# Fitting a minibinder to a TerB family protein

A methionine lies among valines and leucines at a largely helical site on a TerB family tellurite resistance protein from Flammeovirga, with charged residues nearby. This protein, or possibly one domain of it, is the target of a 67-residue minibinder. Every structure and binding effect here is computed rather than measured.

Target sequence: MLFEKNEKKAVVKVVNDMMLSDGVIDVQEVVYLSLLKKKFKFDDKFIEESKKLTTSDSVSILKGMPDQKKEWVMKILFEMANVDNDFDANEKILLENIRVLIDYKG

Starting binder: SEEEFERMSYKDILRALRDSGFSRSQLESIADSAAAEMGEPDPVSSFFARFKRLAVRMLAKVAALQQ

Predicted structure:
């Protein structure tokens, strides 16, 4: 599945925002971004550019995607939040907010 | 061993990596190396296991460097 450049930036931004809301482990950002680098074939400069997007800009980009891409994003965010079935309350709220804001019905 | 680390919870693996004494930059390098060693993602694999698999490989590399 091929993502557009702006879509990749939006994914990186939303993932980063979700990890900051967790507040527990900077190392999880390292793990997730290394997998995204392999999948999207980007570098650290791209990550810094992605962080310059606002959350609102990123949500608007994700909302415009076809449902297949939205599903992929939601599965990744869910996987991040639900590792070992240890689902933090802040992550549950953020994940549901993201789902509604990007207009993904499941 | 990777088998032993795989039995740890994901959060415990992350805490061990955080507490390893390696800098974020060193952990980024270790993570990129470990991710490169993983094959192409299996389309039918659980996304669920992908984060943990990378973290397990990172911890194995950290443990090897500390011997």
């Amino acid at each position: 599945m091929l993502f557009e450049k702006n879509e990749k930036k939006a994914v990186v931004k939303v993932v980063n925002d979700m990890m900051l809301s967790d507040g527990v482990i900077d190392v999880q950002e390292v793990v997730y971004l290394s997998l995204l680098k392999k999948k999207f074939k980007f570098d650290d400069k791209f990550i810094e550019e992605s962080k310059k997007l606002t959350t609102s800009d990123s949500v608007s980009i994700l909302k415009g995607m076809p449902d297949q891409k939205k599903e992929w994003v939601m599965k990744i965010l869910f996987e991040m939040a639900n590792v070992d079935n240890d689902f933090d309350a802040n992550e549950k709220i953020l994940l549901e907010n993201i789902r509604v804001l990007i207009d993904y019905k499941g | 061993s990777e088998e032993e680390f795989e039995r740890m919870s994901y959060k415990d693996i992350l805490r061990a990596l955080r507490d390893s004494g390696f800098s974020r930059s060193q952990l980024e390098s270790i993570a990129d190396s470990a991710a490169a060693e993983m094959g192409e993602p299996d389309p039918v694999s659980s996304f669920f296991a992908r984060f943990k698999r990378l973290a397990v490989r990172m911890l194995a590399k950290v443990a090897a460097l500390q011997q």

Each mutant is compared with the baseline, the best design so far, and its mutations are kept only if it scores better. Residues belong to the binder unless assigned to the target.

## 1. R24H and K52E

R24 forms a salt bridge with target E29 and touches target V30, while K52 grazes target D84. The mutant R24H/K52E is predicted to bind less well and is dropped. H24 meets target D26 and V30 without the salt bridge, a plausible cost, though E52 also brings like charge near target D84.

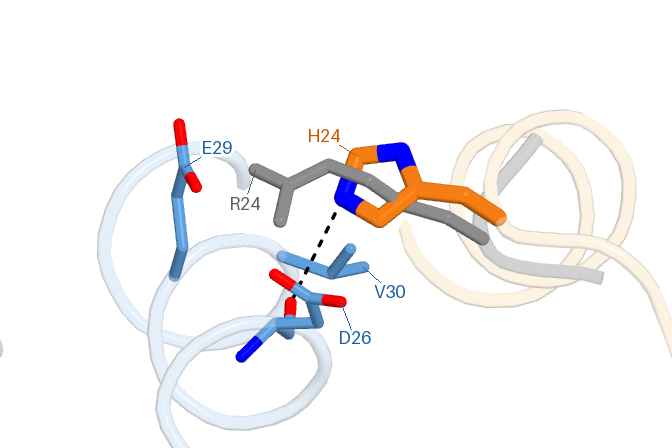
R24H near target D26, E29 and V30, with the old side chain gray, the new one orange and target residues blue. Each close-up shows one of several predicted models, with close polar atoms joined by dashes; some don't hold up in repeat predictions, and the text doesn't count them.

## 2. D42E and V44A

Neither loop residue D42 nor V44 in helix 4 has a steady target contact. D42E/V44A improves predicted binding and becomes the baseline. E42 gains a backbone hydrogen bond with target K39, and A44 rests against target E79. The smaller alanine may let the helix settle closer, but either mutation could be responsible.

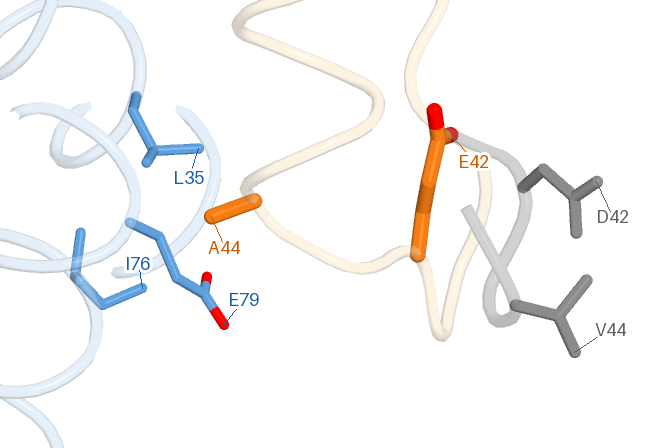
V44A and D42E with target L35, I76 and E79, the old binder laid onto the new pose.

## 3. R18I and K52N

R18 lies against target G23, and K52 now pairs with target D84. Predicted binding after R18I/K52N is sharply reduced, so the baseline stands. The mutant has no reliable pose, leaving no contacts to explain the fall.

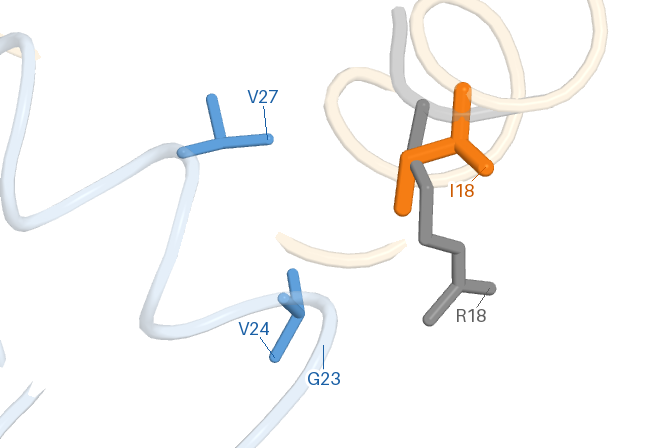
R18I laid onto the earlier pose, with target G23, V24 and V27.

## 4. E2R, K11R and P41G

E2 and P41 make no steady contact. K11 hydrogen-bonds to the backbone of target A81 and D86 and forms a salt bridge with target E91. The computed effect of E2R/K11R/P41G is to improve binding, and all three are kept. R2 and G41 still lack partners and R11 only brushes target E91, but Y10 gains a hydrogen bond to target Q28. The benefit may therefore be indirect.

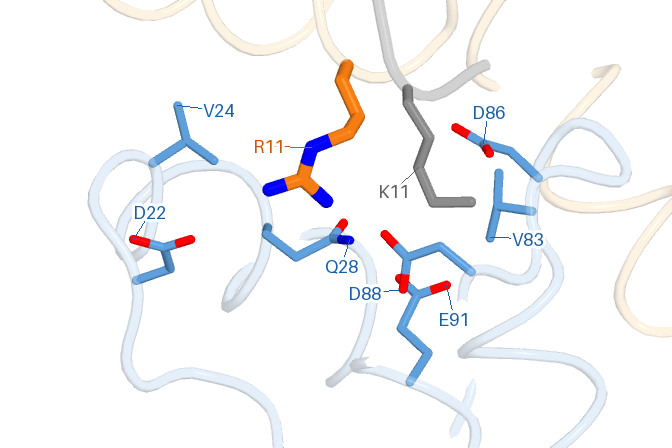
K11R among target residues including Q28, D86 and E91.

## 5. Y10F, E42Q and F48Y

Y10 hydrogen-bonds to target Q28, and E42 has its backbone bond with target K39. F48 nestles among target V31, Y32, L35, M80 and V83. In the model, Y10F/E42Q/F48Y appears to compromise binding and is discarded. Q42 keeps the backbone bond, while Y48 bonds to the backbone of target M80 but loses target Y32. F10, lacking a hydroxyl, loses the bond to target Q28, which may contribute.

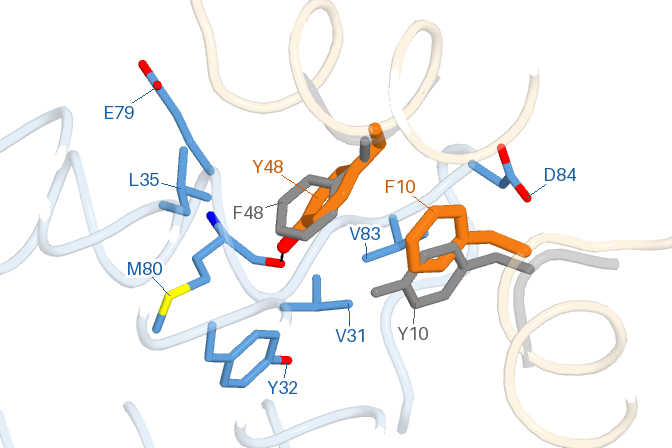
F48Y and Y10F with target V31, Y32, M80, V83 and D84.

## 6. A31Q, E42D and F47S

A31 skims target V30, V31 and S34, E42 bonds with target K39, and F47 covers target V31 and L35. The predicted outcome of A31Q/E42D/F47S is a steep decline, and it is rejected. No dependable pose emerges. Serine probably leaves nonpolar surface uncovered, and glutamine may crowd position 31.

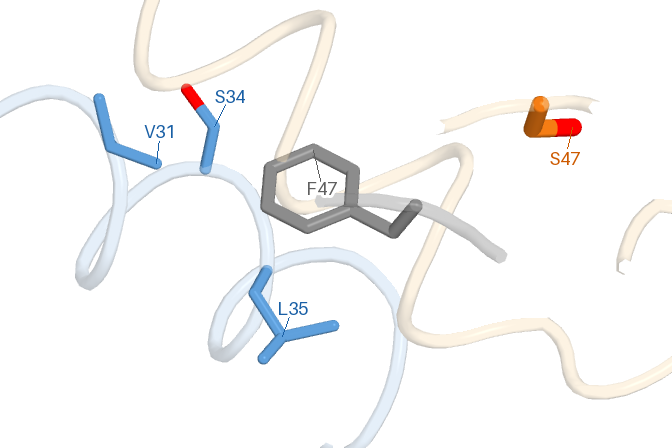
F47S laid onto the earlier pose, with target V31, S34 and L35.

## 7. E28Q

E28, in helix 3, leans on target V30. With E28Q, predicted affinity goes up, giving a new baseline. Binder Q28 hydrogen-bonds to target D44. The likely reason is that an amide can donate a hydrogen bond to aspartate, whereas glutamate would repel it.

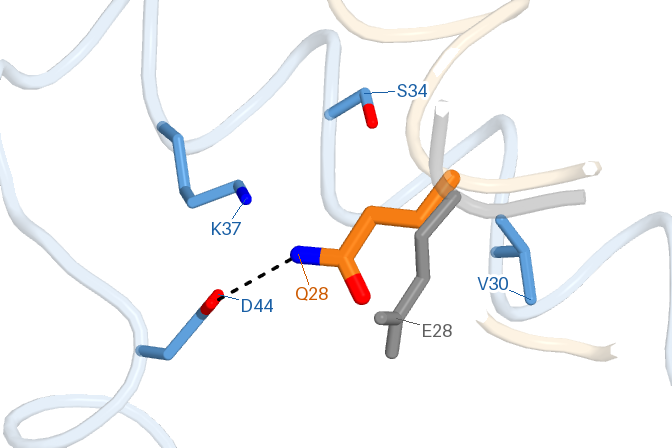
E28Q with target V30, S34, K37 and D44.

## 8. L14K and Q28L

L14, in helix 2, contacts target I25, V27 and Q28, and binder Q28 bonds to target D44. L14K/Q28L severely impairs predicted binding and is not kept. K14 gains a hydrogen bond to target Q28 but loses target I25, while L28 touches target V30 and cannot bond to target D44. A charge on a nonpolar patch and a missing donor could both be costly.

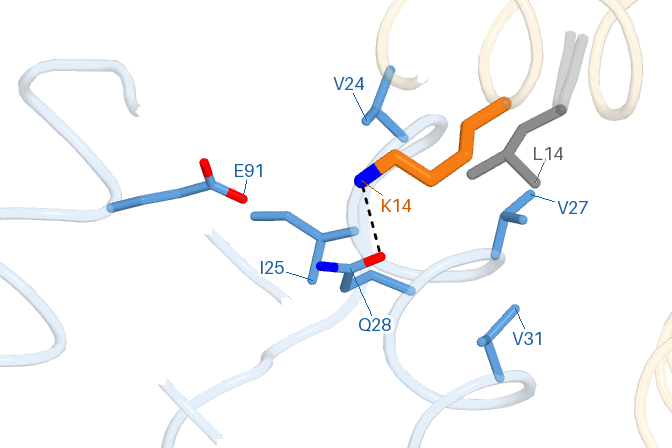
L14K with target I25, V27, Q28 and V31.

## 9. R11I, L17F and K52H

R11 grazes target E91, L17 touches target V27, and K52 pairs with target D84. Predicted binding after R11I/L17F/K52H is reduced, and the baseline remains. I11 makes only glancing contacts, F17 and H52 make no steady ones, and Y10 loses its bond to target Q28. Any of these losses might matter.

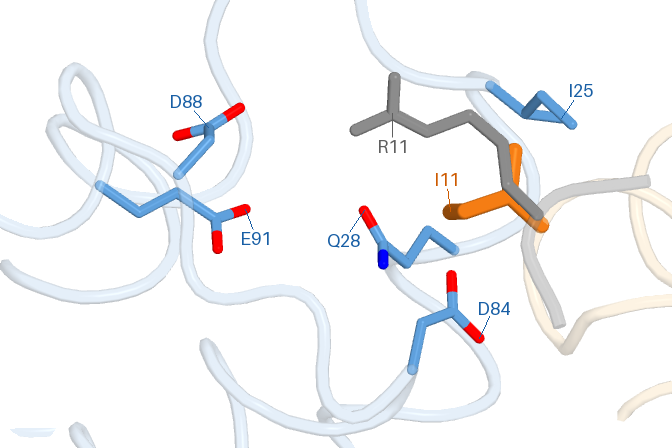
R11I with target I25, Q28, D84, D88 and E91.

## 10. L14V, A36Y and F48W

L14 sits by target I25 and V27, A36 brushes target K38, and F48 occupies the patch around target M80. L14V/A36Y/F48W is computed to weaken binding greatly and is set aside. Its pose is uncertain, so crowding by the larger rings and a gap left by valine are only conjectures.

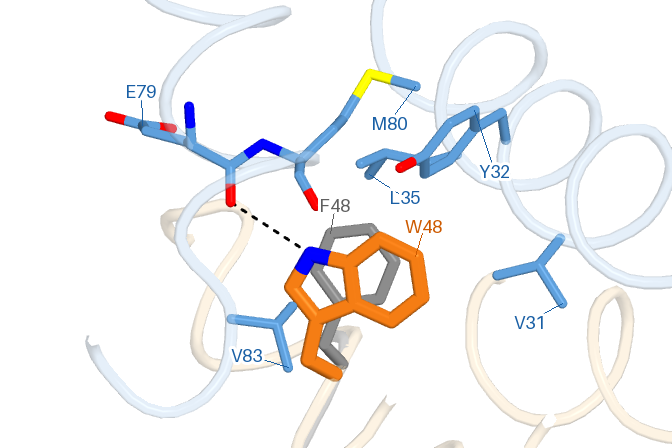
F48W with target V31, Y32, L35, M80 and V83.

## 11. K52H

K52, in helix 4, forms a salt bridge with target D84. K52H alone appears to compromise binding in the model and is dropped. H52 has no steady partner, and R18, A35 and M38 also lose contacts. The cause could lie in these wider shifts as much as in the missing bridge.

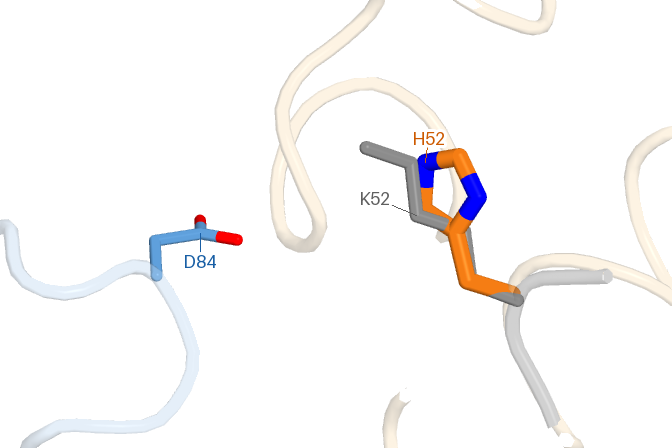
K52H beside target D84.

## 12. L27Y, A31V and F48V

L27 touches target V27, A31 lies just within reach of target V30, V31 and S34, and F48 spans the patch around target M80. For L27Y/A31V/F48V, the prediction is a large decline, leaving the baseline in place. No trustworthy pose is found. Valine may underfill position 48, while the other mutations add bulk.

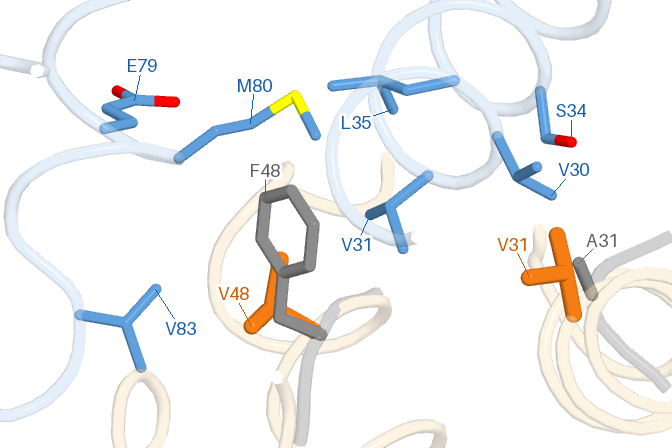
F48V and A31V with target V30, V31, S34, L35 and M80.

## 13. L14T and E42Q

L14 reaches target I25, V27 and Q28, and E42 makes a backbone bond with target K39. Predicted affinity goes down for L14T/E42Q, and neither mutation is kept. Q42 preserves its bond, but T14 retains only target V27. The shorter side chain is the likelier cause, although it is not tested alone.

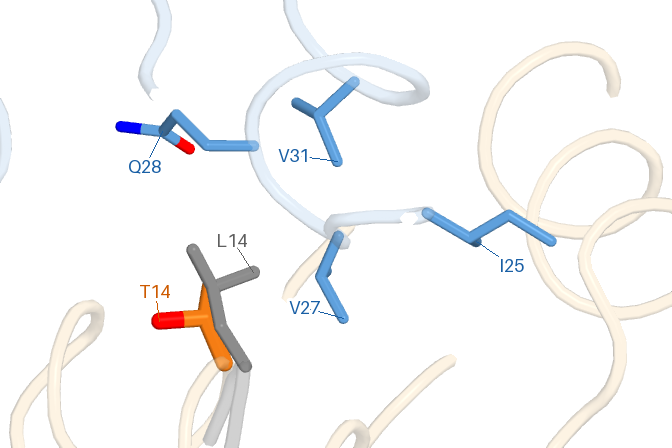
L14T with target I25, V27, Q28 and V31.

## 14. L14I and F47L

L14 lies across target I25, V27 and Q28, and F47 across target V31 and L35. L14I/F47L impairs predicted binding and is rejected. L47 keeps its partners, whereas I14 reaches only target V27. Isoleucine matches leucine in size but branches nearer the backbone, suggesting that shape matters here.

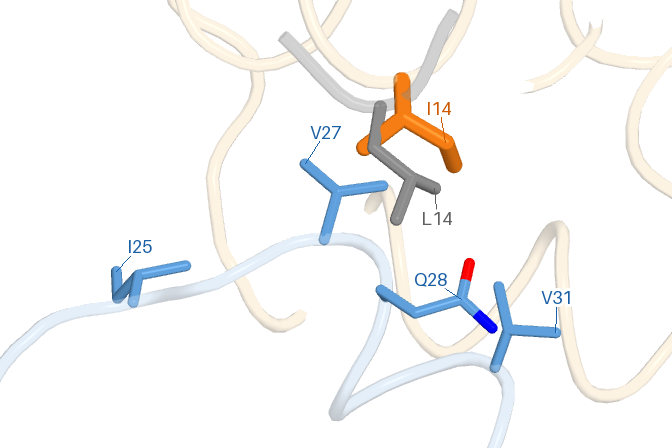
L14I with target I25, V27, Q28 and V31.

## 15. Y10L, Q28E and F48R

Y10 bonds to target Q28, binder Q28 bonds to target D44, and F48 lies against target M80 and its neighbors. Predicted binding after Y10L/Q28E/F48R is much reduced, and the mutant is discarded. It has no credible pose. Q28E reverses an earlier gain, and arginine probably suits the nonpolar patch poorly.

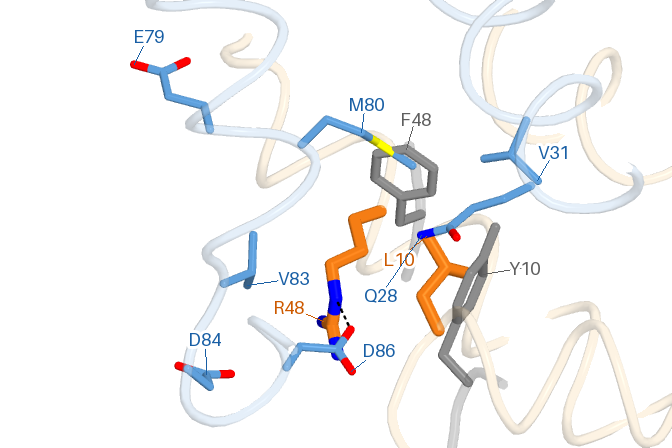
F48R and Y10L with target Q28, V31, M80, V83 and D84.

## 16. K52E

The baseline's K52 is paired with target D84. Reversing its charge with K52E does essentially nothing to predicted binding, so lysine stays. E52 places like charge near target D84, and the contacts do not explain why this is tolerated when histidine is not. The salt bridge appears dispensable, which casts suspicion on R24H in the first mutant.

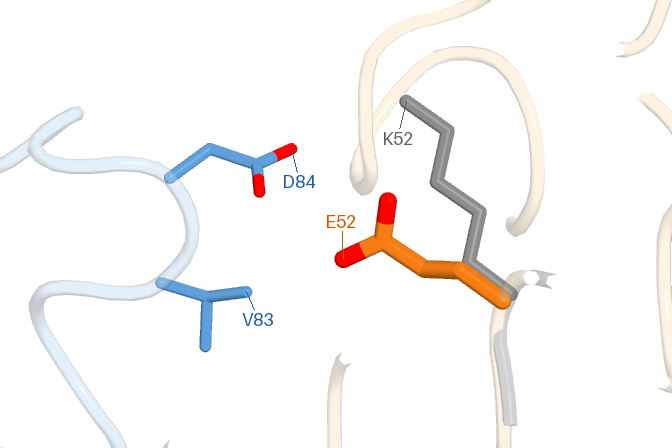
K52E with target V83 and D84.

## 17. R11N, E40Q and F48I

R11 skims target E91, E40 forms a salt bridge with target K41, and F48 contacts target V31, Y32, L35, M80 and V83. R11N/E40Q/F48I appears to compromise predicted binding badly and is dropped. N11 gains hydrogen bonds to target D86, but Q40 has no steady partner and I48 keeps only target M80 and V83. The lost packing and charge pair probably outweigh the new bonds.

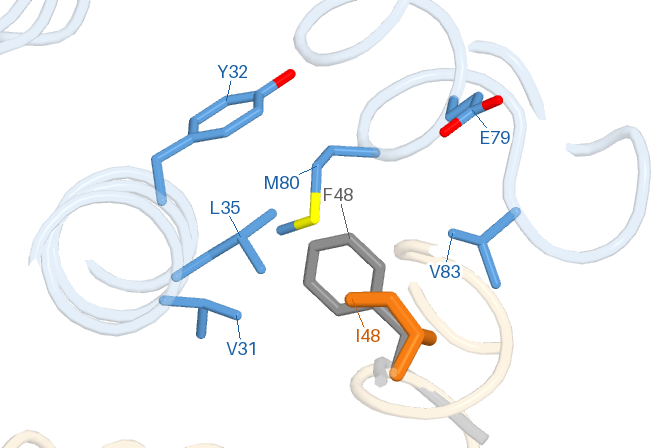
F48I with target V31, Y32, L35, M80 and V83.

## 18. L14Q, Q28H and A36G

L14 meets target I25, V27 and Q28, binder Q28 bonds to target D44, and A36 grazes target K38. The computed outcome of L14Q/Q28H/A36G is a large decline, and the baseline holds. Q14 keeps only target V27, and H28 touches target V30 without bonding to target D44. Both losses may contribute, and glycine could also loosen helix 3.

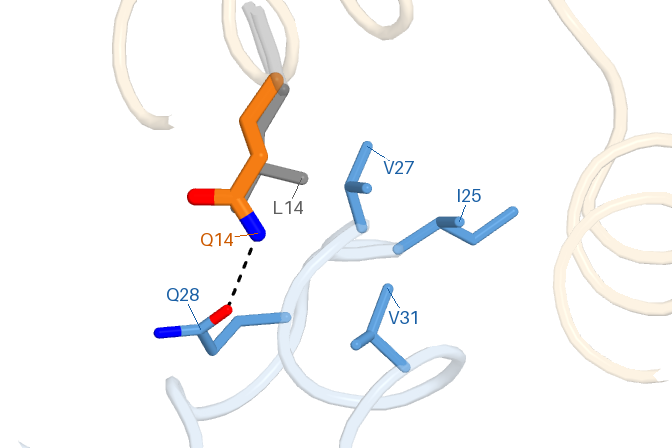
L14Q with target I25, V27, Q28 and V31.

## What the target wants

The best design is mutant 7, which carries E2R, K11R, E28Q, P41G, D42E and V44A. It has a confidently modelled interface and is predicted to bind far better than the starting binder.

Final binder: SREEFERMSYRDILRALRDSGFSRSQLQSIADSAAAEMGEGEPASSFFARFKRLAVRMLAKVAALQQ

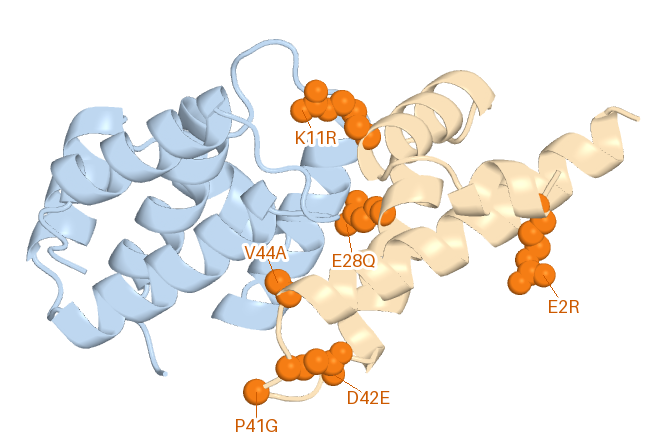
The final complex, with the target pale blue, the binder pale orange and side chains that differ from the start as orange spheres.

The predictions favor a nonpolar center. Phenylalanines at 47 and 48 cover target V31 and L35, with F48 extending to target Y32, M80 and V83. Leucine at 14 spans target I25, V27 and Q28. Every mutant altering one of these positions fares worse, although each also carries other mutations.

Around this center, the predictions favor matched polar groups. The clearest is glutamine at 28, facing target D44. Less directly supported are Y10 bonding to target Q28, R24 pairing with target E29 and E40 with target K41, and the combination of E42 with a small residue at 44.

The models argue against shortened, charged or differently branched side chains at 14 and 48, an acid at 28, and histidine at 52, even though the salt bridge at 52 seems optional.